User: The target is a VHS domain-containing protein from Astyanax mexicanus, possibly just one domain of it, and the binder is a nanobody.

Target sequence: MEFLIGNPFSTPVGQRIEYATSSSLPSEDWGLNMEICDIVNETEEGPKDAVRAIKKRIVGNRNFREVMFALTVSSFLYSLHSS

Starting nanobody: DVQLVESGGGVVQPGGSLRLSCVASGYTGRFLVMGWYRQAPGKEREKVAHIDSDGSTQYADSAKGRFTISRDESKNTVYLQMNSLRPEDTAAYYCRAALEGKGGSYWGQGTLVTVSS

Predicted structure:
């Protein structure tokens, strides 16, 4: 477990996930979701950083729209990597 | 080995129509989302339209009412029907897709659309 606690939304992929899961979005933004997958692939840390940001949006969050969008991003990334 | 191949670009007069096609060559699985982007000379690339695996569509404001994105599931092909074309629609049009199991998104090489009298 990392002793240093950072903001999951401060990483490159985390920033995009924050934008793509905002409750202000009218619907899922597939352009943003595709950018997220590209950013995830740019570094070895990308997958871990994405999981941290998605978890921050889901765990203990009463904003159902943020949770819904984060589940969509999570499912999308999973489908991209499943065979 | 996977390649997105666009076709259907060309030169057309204002008010005319074109139909762009994009096929995911070398891929037999399910696409999750496919879409069209465009880039005019000296401008940033912008979204035109997306269609997801459920058939749900999204359009940029500039495309609403004139362009229609659709898919042929049997051929892993996506179309952009462009009607009432204007000189401002002149651009290179690019297909982009996220394909199940492939880990990231793909871009086509682009097809040129020129709208001029």
């Amino acid at each position: 477990m990392e002793f240093l606690i950072g903001n999951p939304f401060s990483t490159p992929v985390g920033q995009r996930i924050e934008y793509a899961t905002s409750s202000s979005l009218p619907s899922e933004d597939w352009g943003l979701n595709m950018e997220i997958c590209d950013i995830v692939n740019e570094t070895e840390e990308g997958p871990k950083d994405a999981v941290r940001a998605i978890k921050k949006r889901i765990v203990g969050n009463r904003n159902f729209r943020e949770v819904m969008f984060a589940l969509t991003v999570s499912s999308f990334l999973y489908s991209l990597h499943s065979s | 080995d996977v390649q997105l191949v666009e076709s259907g670009g060309g030169v057309v007069q204002p008010g005319g129509s074109l139909r762009l096609s994009c096929v995911a060559s070398g891929y037999t699985g399910r696409f999750l989302v496919m879409g069209w982007y465009r880039q005019a000379p000296g401008k940033e690339r912008e979204k035109v339209a997306h269609i997801d695996s459920d058939g749900s569509t999204q359009y940029a404001d500039s495309a609403k009412g004139r362009f229609t994105i659709s898919r042929d599931e049997s051929k892993n092909t996506v179309y952009l029907q462009m009607n009432s074309l204007r000189p401002e629609d002149t651009a290179a049009y690019y297909c982009r897709a996220a394909l199940e199991g492939k880990g990231g998104s793909y871009w086509g090489q682009g097809t040129l659309v020129t709208v001029s009298s």

Where is the binding site?

Expert: It is a mostly helical surface. The nanobody's CDR loops cover the target's hydrophobic W30, M34, F76 and L80, and CDR3 also reaches its polar D38 and N41. Numbering is sequential along each chain, with no antibody scheme. All structures and outcomes here are computed, not measured.

User: Is the first step, L32I, E100Y and G104R, expected to enhance or reduce affinity?

Expert: It is expected to enhance it, and all three carry forward. In CDR3, Y100 rests against target S79, which E100 only grazed, so the ring may add useful surface. I32 in CDR1 retains the packing on target F76, S79 and L80, while R104 stays peripheral. No substitution can be credited alone.

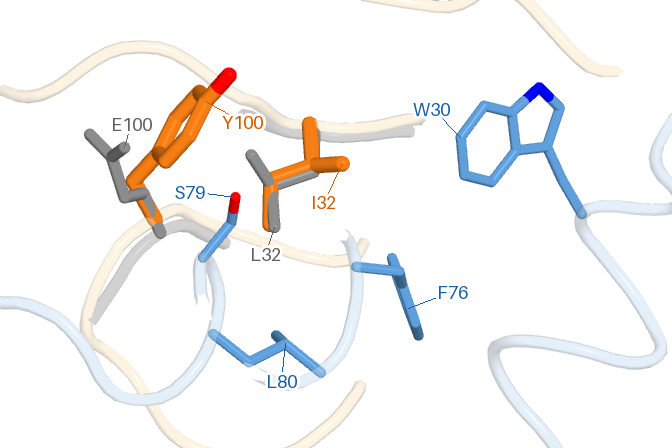
L32I and E100Y near target W30, F76, S79 and L80, with old side chains gray, new ones orange and target residues blue. Dashes in these pictures mark polar contacts in a single prediction; the text counts only contacts that most of the models share.

User: Where does the L99V, K102R and G103V variant land relative to the best design so far?

Expert: Far below it in predicted binding. V103 gains packing on target N41, L80 and H81 but loses glycine's backbone hydrogen bond to L80. The other CDR3 substitutions leave their contacts unchanged, so the large drop has no clear explanation.

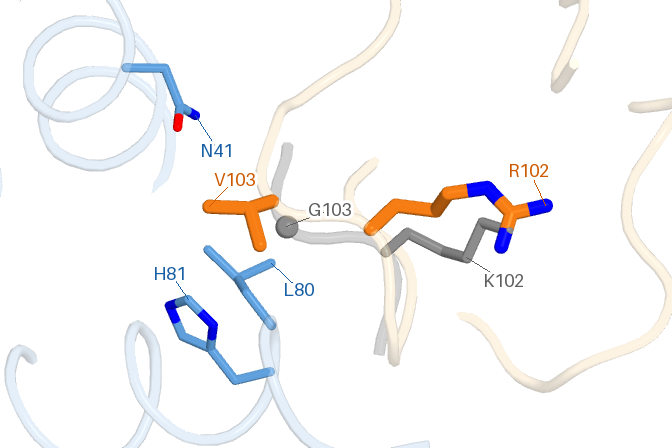
G103V and K102R beside target N41, L80 and H81.

User: Would dropping S53Y, K102R and G103V from the panel mean missing a better binder?

Expert: Yes, it is predicted to bind better, and all three are kept. V103 packs against target N41 and H81 in place of glycine's backbone bonds, and R102 preserves the bond to target L80. Having S53Y instead of L99V separates this variant from the previous one, yet Y53 in CDR2 makes no stable contact here, leaving the cause unclear.

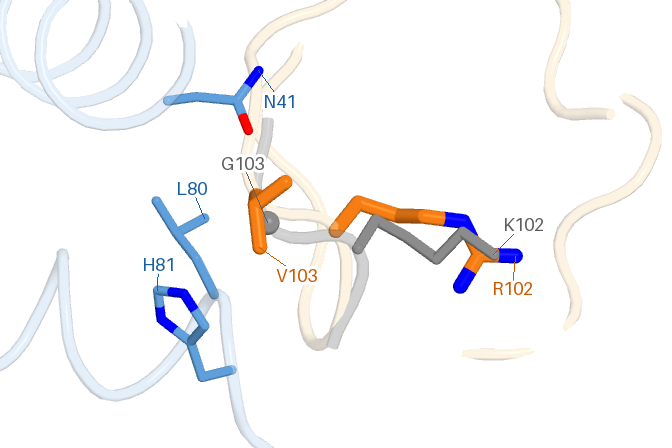
G103V and K102R with target N41, L80 and H81.

User: Would M34A, D52S and L99V strengthen the binder's grip?

Expert: Yes, the modelled grip strengthens, making this the best design so far. In CDR2, S52 lies against target W30 as D52 did, and shedding a charge beside that ring may help. Binder residue 34 has no lasting contact before or after, and 99 still only brushes target L80, so the contacts single out no cause.

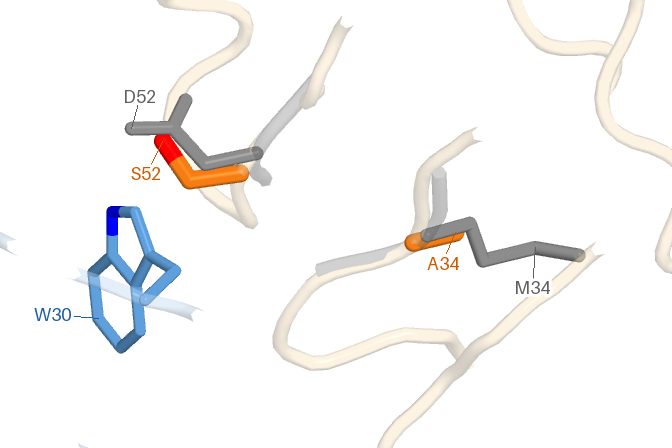
The binder's D52S and M34A with target W30.

User: Do S52N, Y100A and V103G favour binding or disfavour it?

Expert: They strongly disfavour it in the prediction. A100 gives up tyrosine's packing on target S79 and S82, and G103 trades packing on target N41 and H81 for backbone bonds. N52 still meets target W30. The loss of CDR3 side-chain surface is a plausible cost.

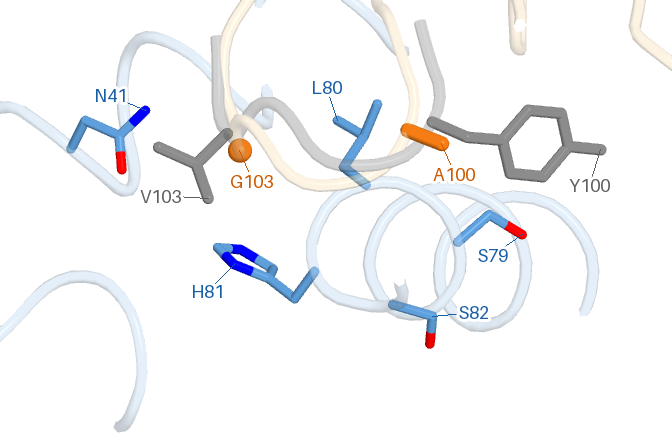
V103G and Y100A near target N41, S79, L80, H81 and S82.

User: Hypothetically, would S52L, R102W and S105Y make binding worse or better?

Expert: Far worse, as computed, and no reliable bound arrangement emerges. S105 in CDR3 had packed on target M34 and hydrogen-bonded to D38. Tyrosine may not fit there, though the other substitutions could also be responsible.

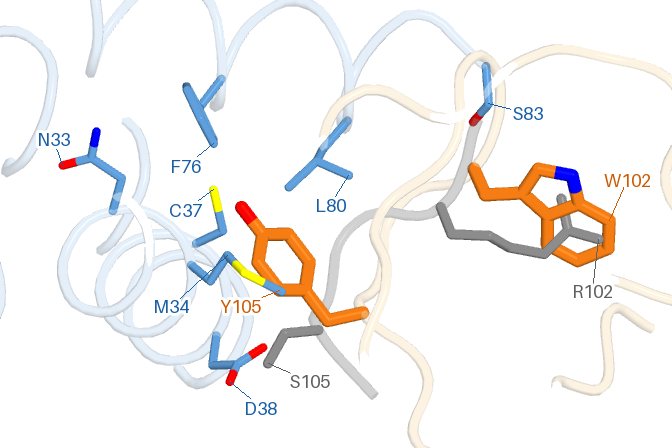
S105Y and R102W with target N33, M34, C37, D38, F76, L80 and S83.

User: Should I expect I32T, Q58S and Y100H to raise or lower affinity?

Expert: Expect it to fall sharply. T32 loses target S79, and H100 swaps tyrosine's packing for a hydrogen bond to that residue's backbone. In CDR2, S58 appears too short to keep glutamine's bonds to target S27 and the E28 backbone.

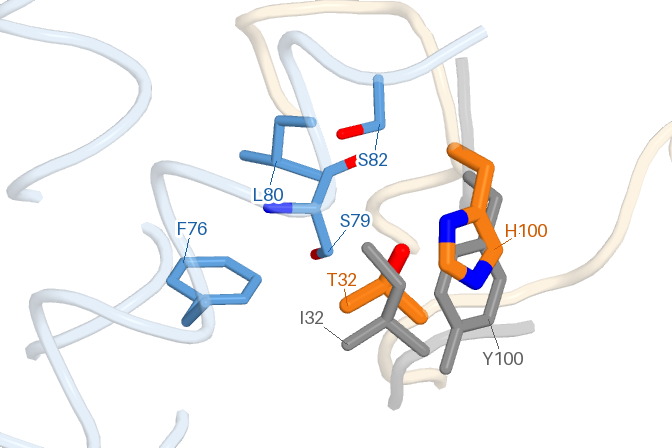
I32T and Y100H beside target F76, S79, L80 and S82.

User: Where do Y53W, V99E and G101Y land against the best design so far?

Expert: Far below it, by prediction, with the binder's placement uncertain. In the best design so far, Y53 now leans on target W30, and G101 bonds to the backbones of target L80 and S82. Replacing that flexible glycine may distort CDR3, while E99 could put a charge near the hydrophobic L80.

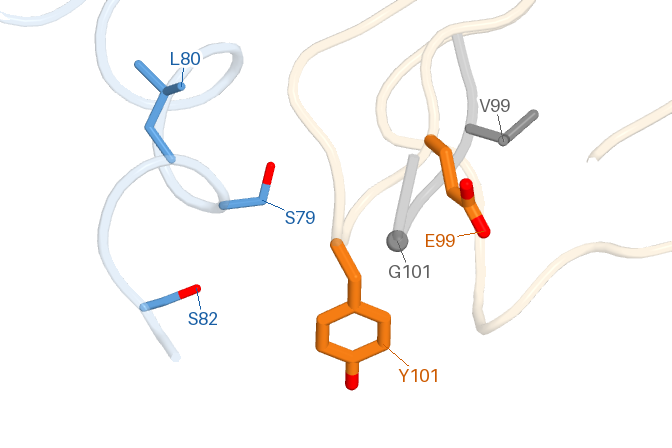
G101Y and V99E near target S79, L80 and S82.

User: I'm tempted to skip I32Q, V33M and R96K. Would I miss a better binder?

Expert: No, predicted binding declines steeply, and the new contacts cannot be trusted. I32 and V33 had covered the target's hydrophobic patch, while R96 in CDR3 formed a salt bridge with target D38 and bonded to the G31 backbone. Glutamine adds polarity, methionine adds length, and lysine offers fewer hydrogen bonds than arginine; any could hurt.

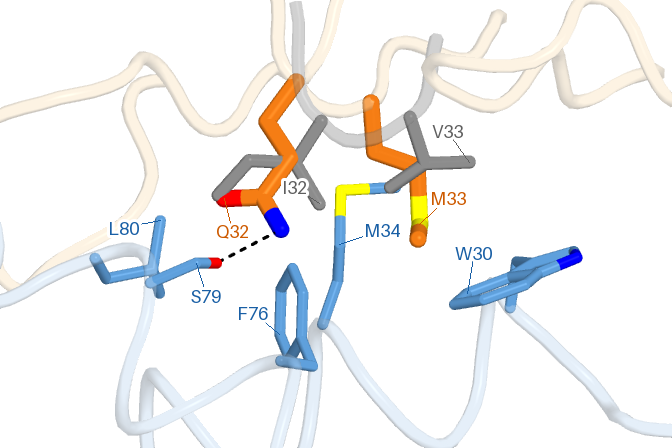
I32Q and V33M with target W30, M34, F76, S79 and L80.

User: Would A97W, A98K and G101M tighten the hold on the target?

Expert: No, the modelled hold is much weaker. K98 keeps alanine's contacts with target M34 and F76 and adds C37, but brings a charge onto a nonpolar surface, probably at a cost. M101 loses glycine's backbone bonds, and W97 finds no consistent partner.

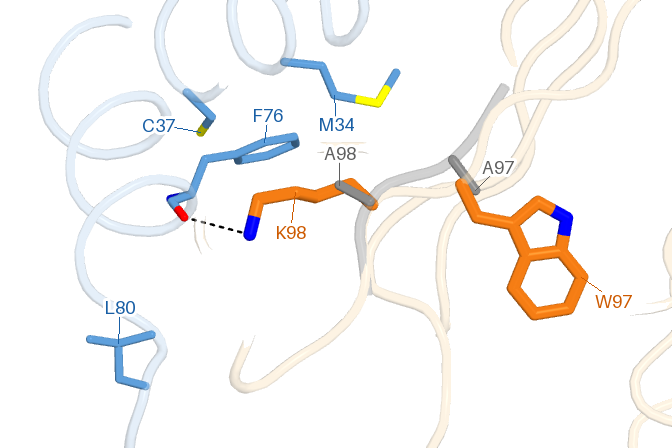
A98K and A97W near target M34, C37, F76 and L80.

User: Is binding favoured or disfavoured by I32G, S52G and R102S?

Expert: Heavily disfavoured, the prediction says. G32 abandons target F76, S79 and L80, G52 hardly reaches target W30, and S102 loses the backbone bond to L80. Trimming these side chains probably leaves the hydrophobic patch poorly covered.

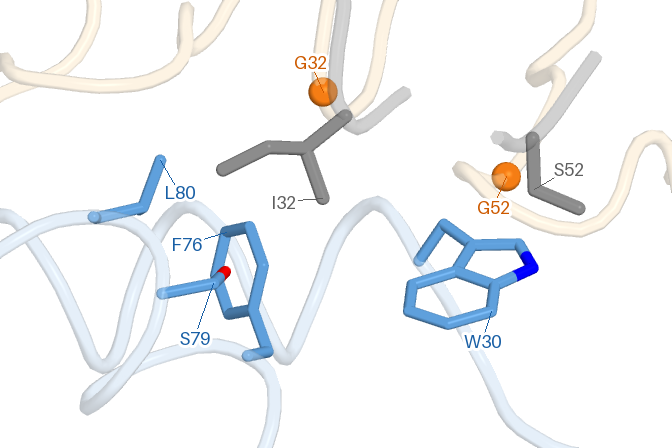
I32G and S52G with target W30, F76, S79 and L80.

User: Would V33N, S52E and A97P make a worse binder or a better one?

Expert: A far worse one is predicted, with no dependable docking geometry. V33 had packed on target W30 and M34, and S52 on W30. An amide and an acid may suit that surface poorly, and proline could strain the base of CDR3.

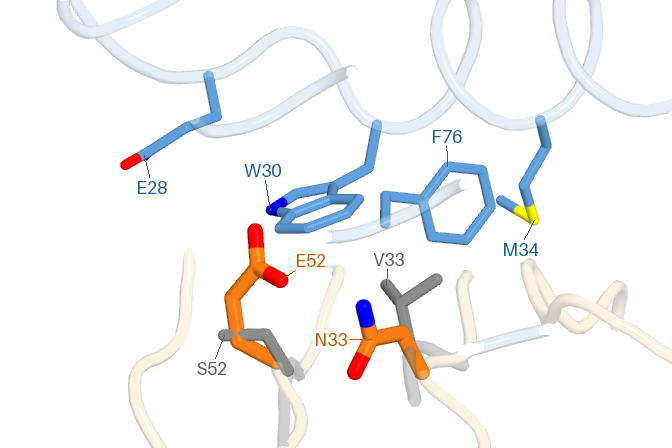
V33N and S52E overlaid on the earlier design's pose, near target E28, W30, M34 and F76.

User: Are S52T, A98T and S105A expected to be affinity-enhancing or affinity-reducing?

Expert: They are expected to be strongly reducing, and the complex is poorly defined. Alanine lacks the hydroxyl that S105 offers target D38. Branched threonines might crowd the places where S52 meets target W30 and A98 meets target M34 and F76.

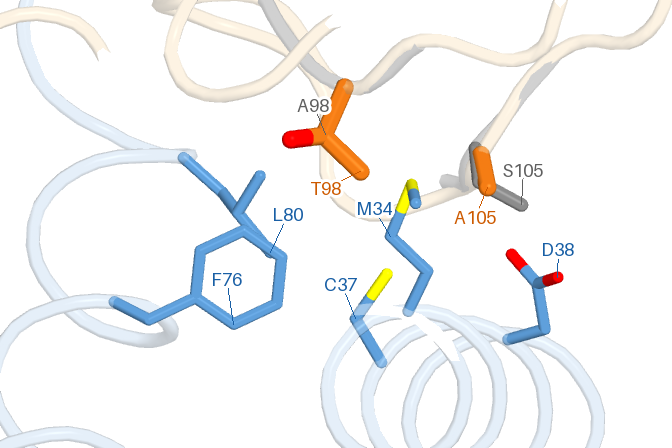
S105A and A98T overlaid on the earlier design's pose, near target M34, C37, D38, F76 and L80.

User: How does the I32F, S52M and Q58E variant compare with the best design so far?

Expert: It falls below it in computed binding. F32 gains target W30 but loses L80, while M52 maintains the W30 contact. E58 loses glutamine's hydrogen bonds to target S27 and E28, perhaps because that acidic loop repels it.

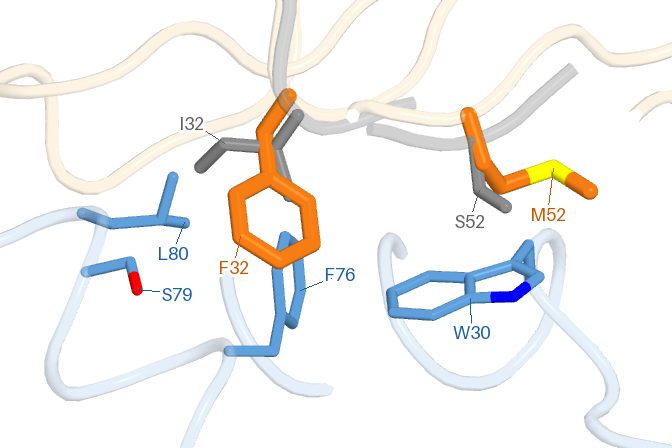
I32F and S52M beside target W30, F76, S79 and L80.

User: If I leave out I32L, Q58L and R102K, do I miss a better binder?

Expert: No, binding is predicted to decline greatly. L32 and K102 restore starting residues and keep the same contacts. L58 cannot make glutamine's side-chain hydrogen bonds to target S27 and E28, which makes it the likeliest cause, though it is not isolated.

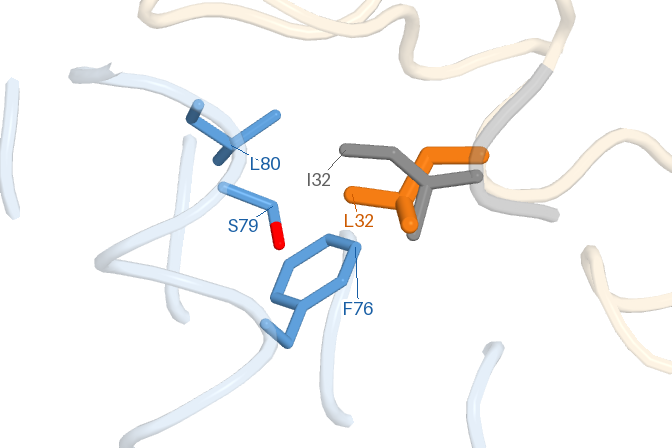
I32L against target F76, S79 and L80.

User: Would the binder grip more firmly with R30S, S52N and V103I?

Expert: No, its predicted grip weakens greatly. I103 retains target H81 but exchanges packing on N41 for a backbone hydrogen bond. N52 still touches target W30, and binder residue 30 in CDR1 has no stable contact either way. These modest shifts do not explain the loss.

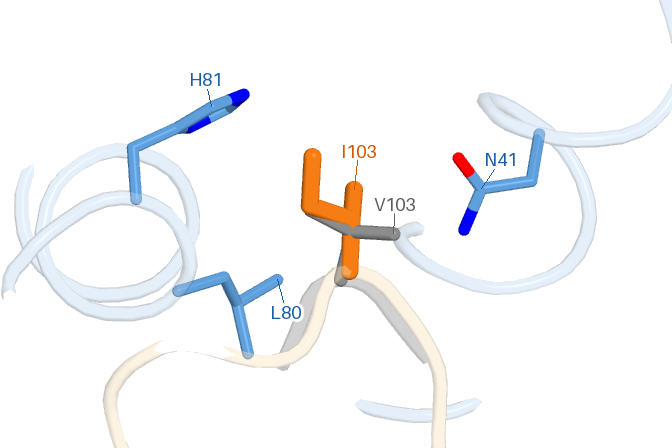
V103I beside target N41, L80 and H81.

User: Which design is best overall?

Expert: The one from the fourth step, carrying L32I, M34A, D52S, S53Y, L99V, E100Y, K102R, G103V and G104R. It is predicted to bind far better than the start, with a confidently modelled interface.

Final sequence: DVQLVESGGGVVQPGGSLRLSCVASGYTGRFIVAGWYRQAPGKEREKVAHISYDGSTQYADSAKGRFTISRDESKNTVYLQMNSLRPEDTAAYYCRAAVYGRVRSYWGQGTLVTVSS

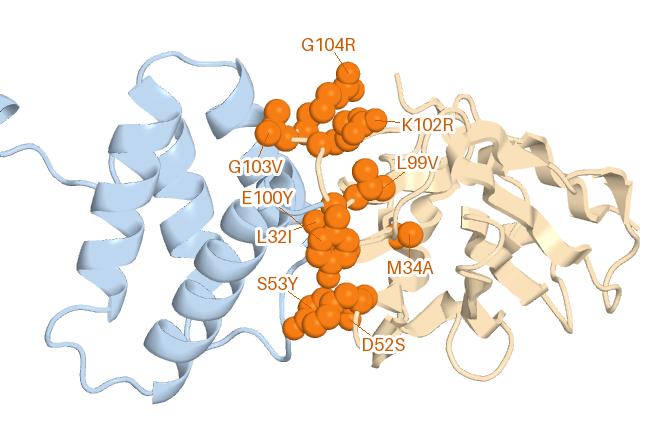
The final complex, with the target pale blue, the binder pale orange and side chains that differ from the start as orange spheres.

User: What does this target want from a binder?

Expert: The predictions favour compact hydrophobic residues, the binder's I32, V33 and A98, over target W30, M34, F76 and L80, with H50, a small S52 and an aromatic Y53 around W30. In CDR3, they favour Y100 against target S79 and S82, V103 against target N41 and H81, and backbone bonds from G101 and R102 to target L80. The preferred polar anchors are Q58 for target S27 and E28, and R96 and S105 for target D38.

They disfavour putting charge on the hydrophobic patch, stripping away its cover, enlarging the binder's small residues at 52, 98, 101 and 105, or replacing the polar anchors. Because the substitutions come in groups, each preference remains an inference.